# Shaping a nanobody against acetyltransferase YpeA

The target, acetyltransferase YpeA: MNDSRIRAAGPEDLDAVLAFWKTAAEGTSISDDRPGVERLVTRDPGALILAEDGDELVGTVIAGFDGWRCHLYRLAVHPYHRRQGVGRALLAAAENRFVALGGRRADAMVLVRNETAQHAWRAAGYAAEEQWRRWVKPLA

The starting nanobody, numbered sequentially rather than by an antibody scheme: EVQLVESGGGLVQAGGSLRLSCVASGIISLFSRFAWYRQPPGNERDWVATIGYWYHGNADSVKGRFTVSRDNAKNTLYLQMNSLEPEDTATYYCWDTVFMIWGQGTLVTVSS

Computed backbone of the complex, before any changes:
Amino acid sequence: MNDSRIRAAGPEDLDAVLAFWKTAAEGTSISDDRPGVERLVTRDPGALILAEDGDELVGTVIAGFDGWRCHLYRLAVHPYHRRQGVGRALLAAAENRFVALGGRRADAMVLVRNETAQHAWRAAGYAAEEQWRRWVKPLA
Amino acid sequence: EVQLVESGGGLVQAGGSLRLSCVASGIISLFSRFAWYRQPPGNERDWVATIGYWYHGNADSVKGRFTVSRDNAKNTLYLQMNSLEPEDTATYYCWDTVFMIWGQGTLVTVSS
């Protein structure tokens, strides 16, 4: 079975997802630990979306809906599967989920230095909004 | 288009057993993964068990007591629940991970 398949992740997938992100994702989040991702998928089973080729995990995206806004995180594609439409399939699934939930606009945080990612997001119909800054505070 | 309908819920005494069914209508993939979730009264939904083509597994809280299975000829998923406890009281939902749809749920009440 060589065609990528798209599905929602469950808790049984999380060790594989965390290992995948170490290989395929750039940057880390304070919520990338097992308990954080487990809370995500158990509270919102449709939020973490996987792309698989046979038994192999080849991509992820988090399509987070907070009841008001639609946020994309952790869009990552295995290096050997890039430029094969996996990223586009993941985004389509995430956007379809957002539309079904009543979402009207999706956003993503993209590293300023990552020009390759910026080109991919632009090709998918996203545009940078440069008038904003994200302000952050550690809570623990 | 896939639709999921759960059944088999009801009132059962602690220590008892119950078998839930989830009938899938429409076209399903032999490679799909399906899951059981439950929502206790006043609490958030929680994972119970998952079954796919090569995989099945349970949450630690139900390990050894609940068994997930499927009958592909009937497009039906099962959750066999043994040694039920009052803490197992919840609405049980079937979840299709590919189409990302829920069933309507079936209520299980375990009395002491």

All structures and binding outcomes below come from computational prediction, not from measurement.

## The CDR loops and the target strand from R5 to A8

The first mutant of the binder is F31Y/Y55D/M100F. In the parent sequence, F31 in CDR1 rests on target R5, Y55 in CDR2 on target E12, and M100 in CDR3 on target R7, A8 and I49. Together the swaps are predicted to impair binding severely. No reliable bound arrangement emerges. An aspartate near E12 may be repelled, or a rigid ring may not fit where flexible methionine does, but these effects cannot be separated.

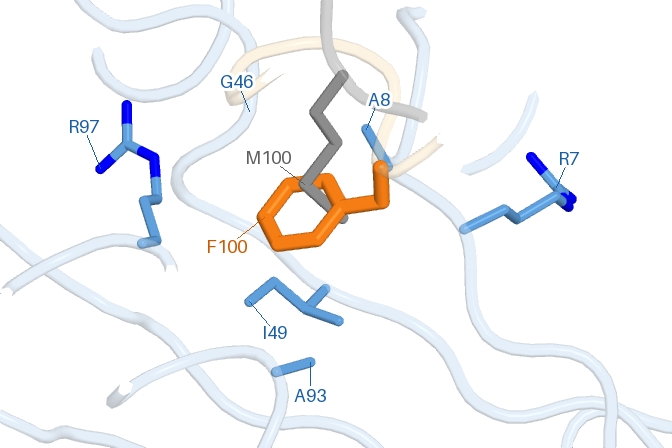
The M100F swap, with the old side chain in gray, the new one in orange, and target residues including R7, A8 and I49 in blue. These views use one predicted model apiece and draw its polar contacts as dashes; only those that persist from model to model count as bonds in the text.

F31Y/Y55F/T97D again changes the residues on target R5 and E12, along with T97 in CDR3, which lies against target A8 and shares a backbone hydrogen bond with it. The modelled interaction gets much weaker, and the binder's placement becomes uncertain. Burying a carboxylate beside A8 could be costly, although F31Y, common to both mutants so far, is also a suspect.

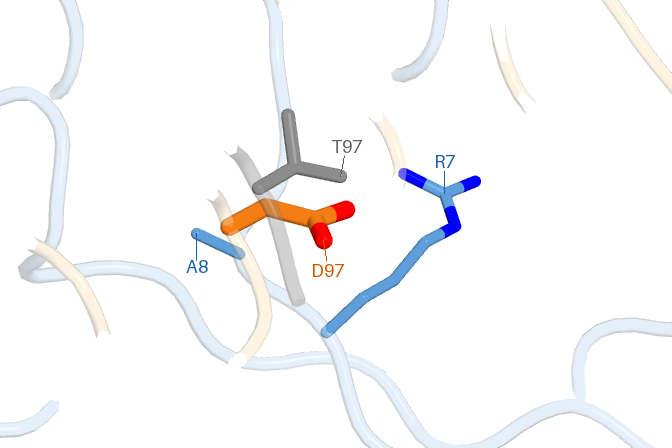
The T97D swap beside target R7 and A8.

F34I alters a CDR1 residue that has no lasting contact with the target. Predicted affinity falls sharply, and no convincing complex forms. The contacts do not explain this loss.

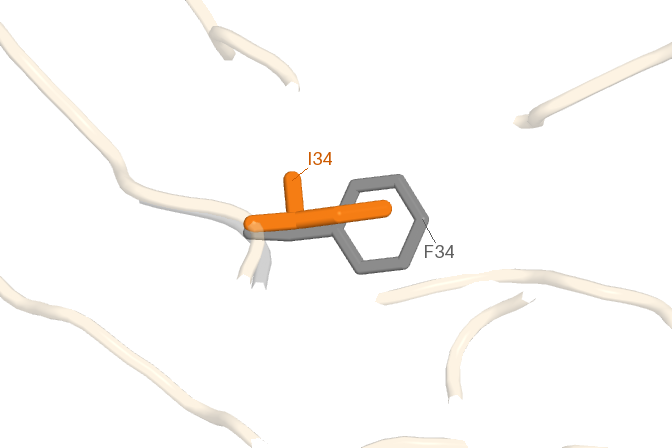
The F34I swap laid onto the parent's pose, with no target residue near enough to draw.

S32I/F34I pairs the same swap with one at S32, which also lacks a steady partner. This mutant comes out about level in the prediction, so the starting design remains the parent sequence. The new I32 just grazes target R5. It appears to offset the cost of F34I, perhaps through the shape of the loop, since so light a contact explains little.

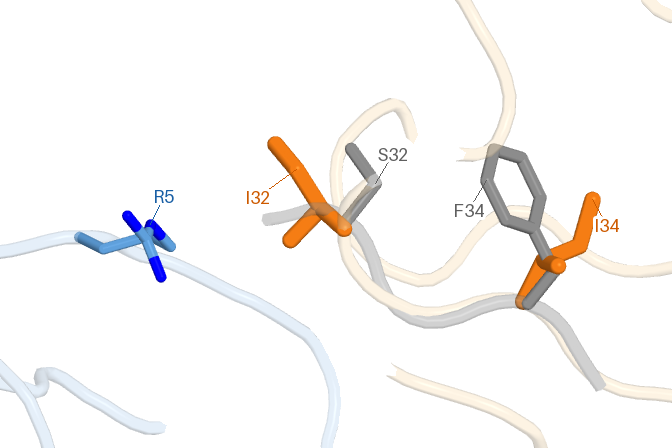
The S32I and F34I swaps, shown with target R5.

## Around target E12

W54T/G57Y changes CDR2, where W54 only brushes target D55 and G57 has no regular contact. The modelled interaction gets stronger, and this mutant becomes the parent sequence. T54 makes no steady contact, while Y57 takes over from Y55 in lying against target E12. A ring at position 57 may cover the glutamate's carbon chain better, though removing the tryptophan could also contribute.

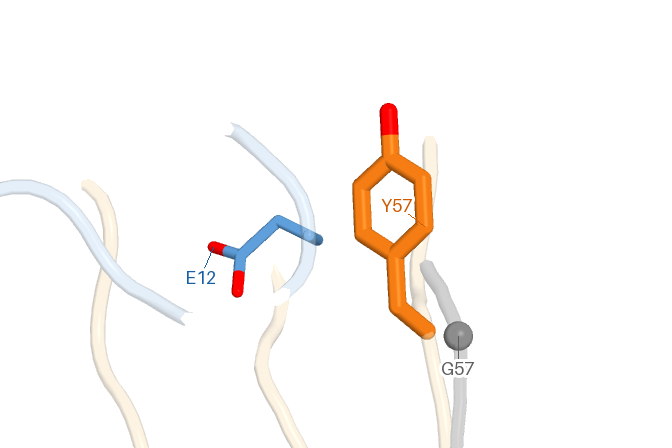
The G57Y swap beside target E12.

T50H replaces a CDR2 threonine that sits against target E12 and hydrogen bonds to it. The mutant comes out far behind in the prediction, with no well-defined position on the target. The histidine ring is probably too large for a site that accommodates a small hydroxyl side chain.

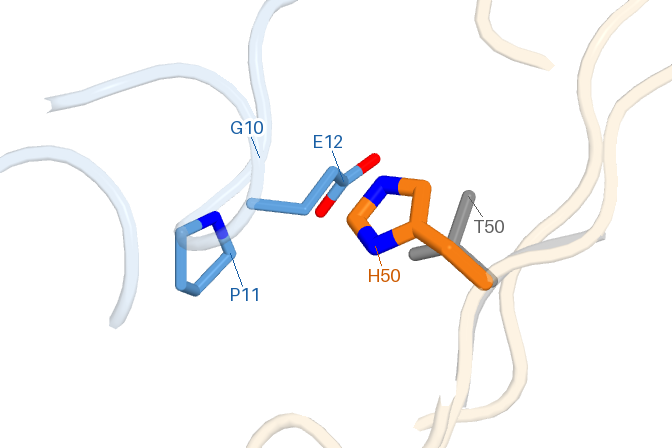
The T50H swap laid onto the parent's pose, near target G10, P11 and E12.

F31K/T50N changes that threonine again, along with the phenylalanine on target R5. Predicted affinity falls steeply. N50 keeps both the hydrogen bond and the close contact with target E12, whereas K31 loses its hold on the target. Repulsion between lysine and R5 is plausible, but asparagine may also fit less well than threonine. Preserving a hydrogen bond does not guarantee the outcome.

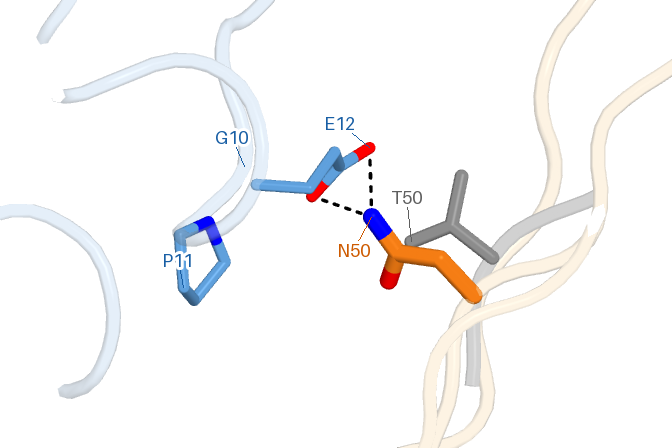
The T50N swap near target G10, P11 and E12.

R33Q/Y57W alters two more partners of target E12. Y57 leans on it, while R33 in CDR1 forms salt bridges with target E12 and D13 and lies against target R7 despite their like charges. The pair is predicted to impair binding greatly, leaving no dependable model of the complex. Neutral glutamine cannot form salt bridges, which is the likeliest cause, although the larger ring at position 57 is not tested alone.

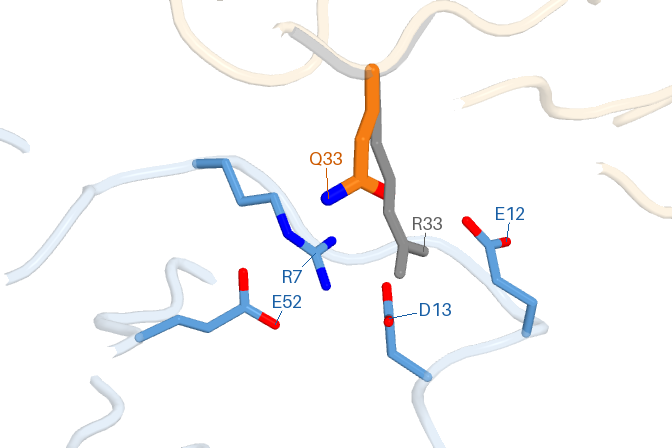
The R33Q swap laid onto the parent's pose, among target R7, E12, D13 and E52.

## CDR3 at target A8, and the surrounding loops

W95V replaces a CDR3 tryptophan that spans target A8, P45 and G46. The modelled interaction gets far weaker, and the binder finds no settled position. Valine is also hydrophobic, but it is presumably too short to bridge the target's strand and loop as the broad indole ring does.

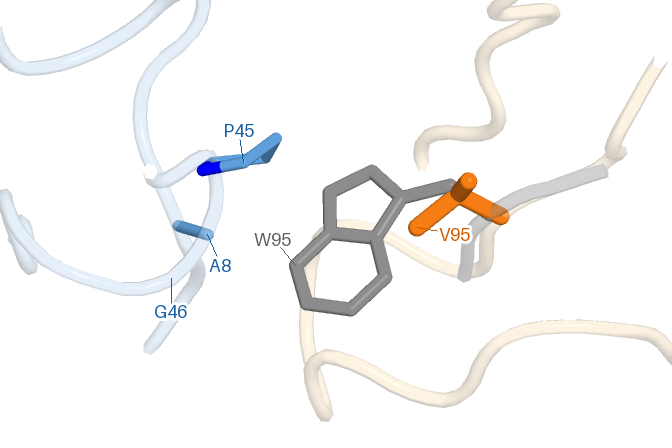
The W95V swap laid onto the parent's pose, facing target A8, P45 and G46.

T97E/V98E changes the backbone partner of target A8 and the neighboring valine, which lightly touches target I6 and R7. Predicted affinity falls a long way, and the new contacts cannot be assigned with confidence. Glutamates might seem to complement R7, but the target also carries acidic residues in this region, and charges pressed against a strand must shed water. That reading agrees with the earlier mutant containing T97D, though neither isolates position 97.

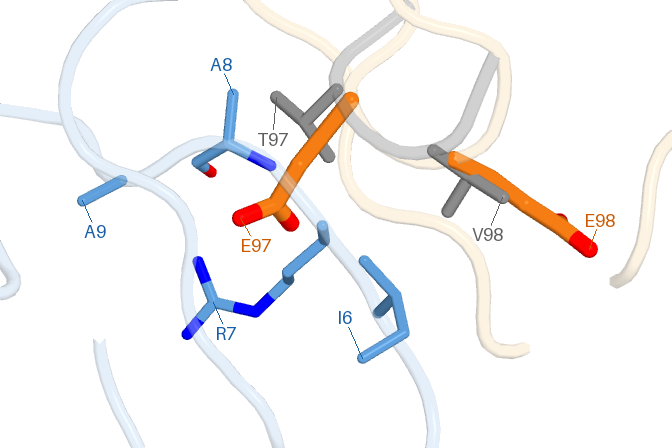
The T97E and V98E swaps laid onto the parent's pose, along target I6, R7, A8 and A9.

F31M/T50P returns to the ring on target R5 and the hydrogen bond to target E12. In the prediction it finishes far behind the parent sequence, without a clear binding arrangement. Proline has no hydroxyl and may distort the binder's backbone, although F31M could share the responsibility.

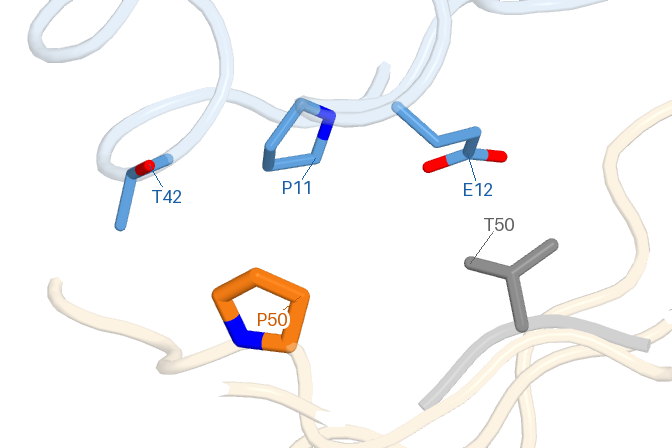
The T50P swap laid onto the parent's pose, near target P11, E12 and T42.

T97S removes one methyl group from the residue paired with target A8. The swap is predicted to improve binding and is carried forward. S97 keeps the backbone hydrogen bond and still touches A8, while the binder's W95 loses its contact with that residue. No added contact explains the gain, but the smaller side chain may let the two backbones meet more comfortably.

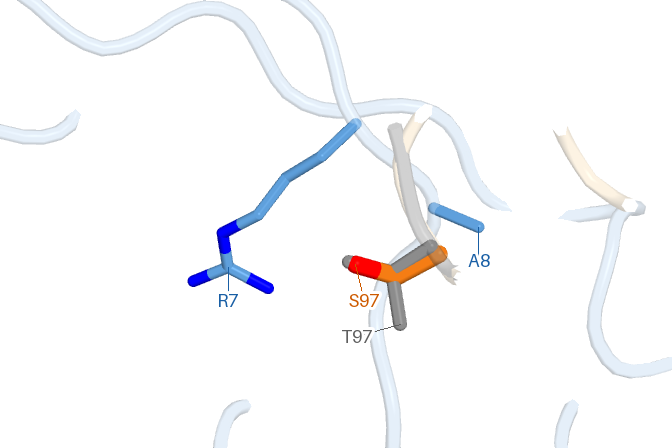
The T97S swap beside target R7 and A8.

F34I/V98Y/F99A replaces two phenylalanines without steady target contacts and the valine that skims target I6 and R7. Predicted affinity rises, and all three swaps enter the parent sequence. Y98 lies along target R5, I6 and R7. Elsewhere in the binder, W95 regains target A8 and F31 leaves target R5. Aromatic rings stack well against arginine, so Y98 is a likely source of the gain, but it is not isolated. F34I, so costly alone, is again tolerated in company.

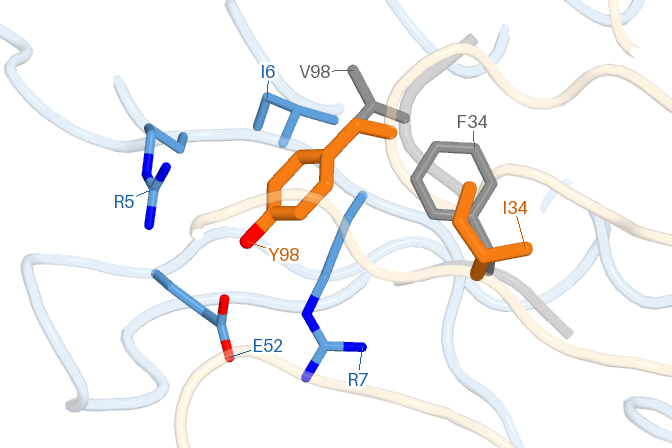
The V98Y and F34I swaps, shown with target R5, I6, R7 and E52.

S29Y/G52A/S97Y changes S29 in CDR1 and G52 in CDR2, neither in regular contact, and the serine whose backbone bonds to target A8. The modelled interaction gets weaker, so the parent sequence stays. Y29 and A52 find no steady partners. Y97 keeps the backbone bond and spreads over target A8, A9 and G10, and the binder's Y98 gains a hydrogen bond to target E52. However, binder R33 loses its salt bridge to target D13, and binder R45 its hydrogen bond to the backbone of target R43. The bulky ring may shift the binder, gaining local contacts at the expense of more valuable ones.

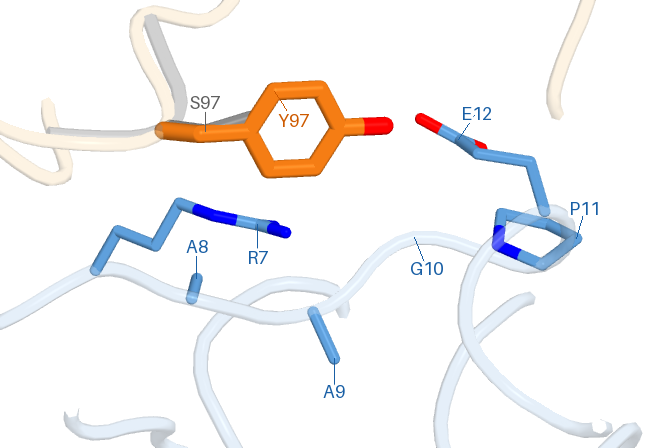
The S97Y swap along target residues R7 to E12.

I28G/Y55K alters a CDR1 residue and a CDR2 residue, neither of which consistently touches the target in the parent sequence. The mutant comes out ahead in the prediction and is kept. Neither new residue makes a steady contact, so the interface offers no direct explanation. Glycine may relax CDR1, or lysine may favor the acidic patch around target E12 from a distance.

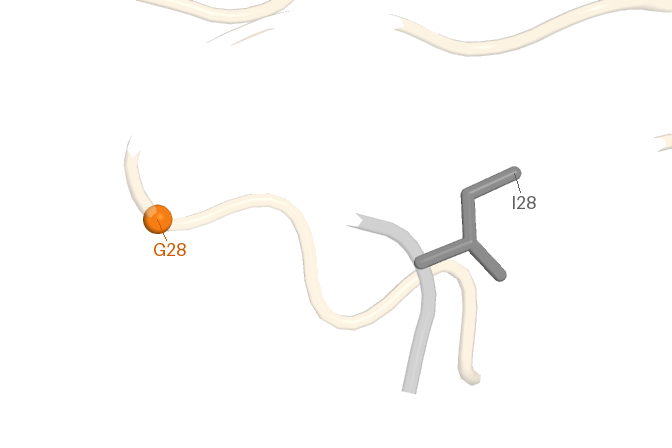
The I28G swap, with the earlier binder laid onto the new pose and no target residue near enough to draw.

## The interface as a whole

The best design carries I28G/F34I/W54T/Y55K/G57Y/T97S/V98Y/F99A. It is predicted to bind far better than the starting nanobody, and its interface is modelled with confidence.

Its sequence: EVQLVESGGGLVQAGGSLRLSCVASGIGSLFSRIAWYRQPPGNERDWVATIGYTKHYNADSVKGRFTVSRDNAKNTLYLQMNSLEPEDTATYYCWDSYAMIWGQGTLVTVSS

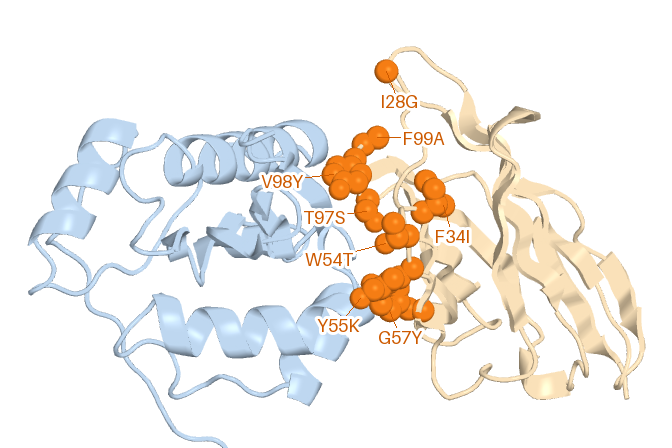
The final complex, with the target in pale blue, the binder in pale orange, and side chains that differ from the start as orange spheres.

At the target's acidic E12 and D13, the predictions favor a binder with arginine at position 33 for salt bridges, a compact threonine at 50 for a hydrogen bond, and tyrosine at 57 to cover E12. Along the target strand from R5 to A8, they favor a small serine at 97 for backbone pairing and an aromatic side chain at 98, with methionine retained at 100, where it also reaches target I49.

At target P45 and G46, the predictions favor a large tryptophan at binder position 95. Framework residues, never varied here, complete the surface: Y37 and W102 meet target P45, W47 meets target P11, and E44 and R45 hold target R43.

The predictions argue against shrinking W95 to valine or putting histidine at 50. Less certainly, because the swaps come in groups, they disfavor other replacements of T50, loss of the charge at 33, acidic side chains at 97 and 98, and bulk at 97. A swap is best judged in its sequence context, and by the contacts it displaces as well as those it adds.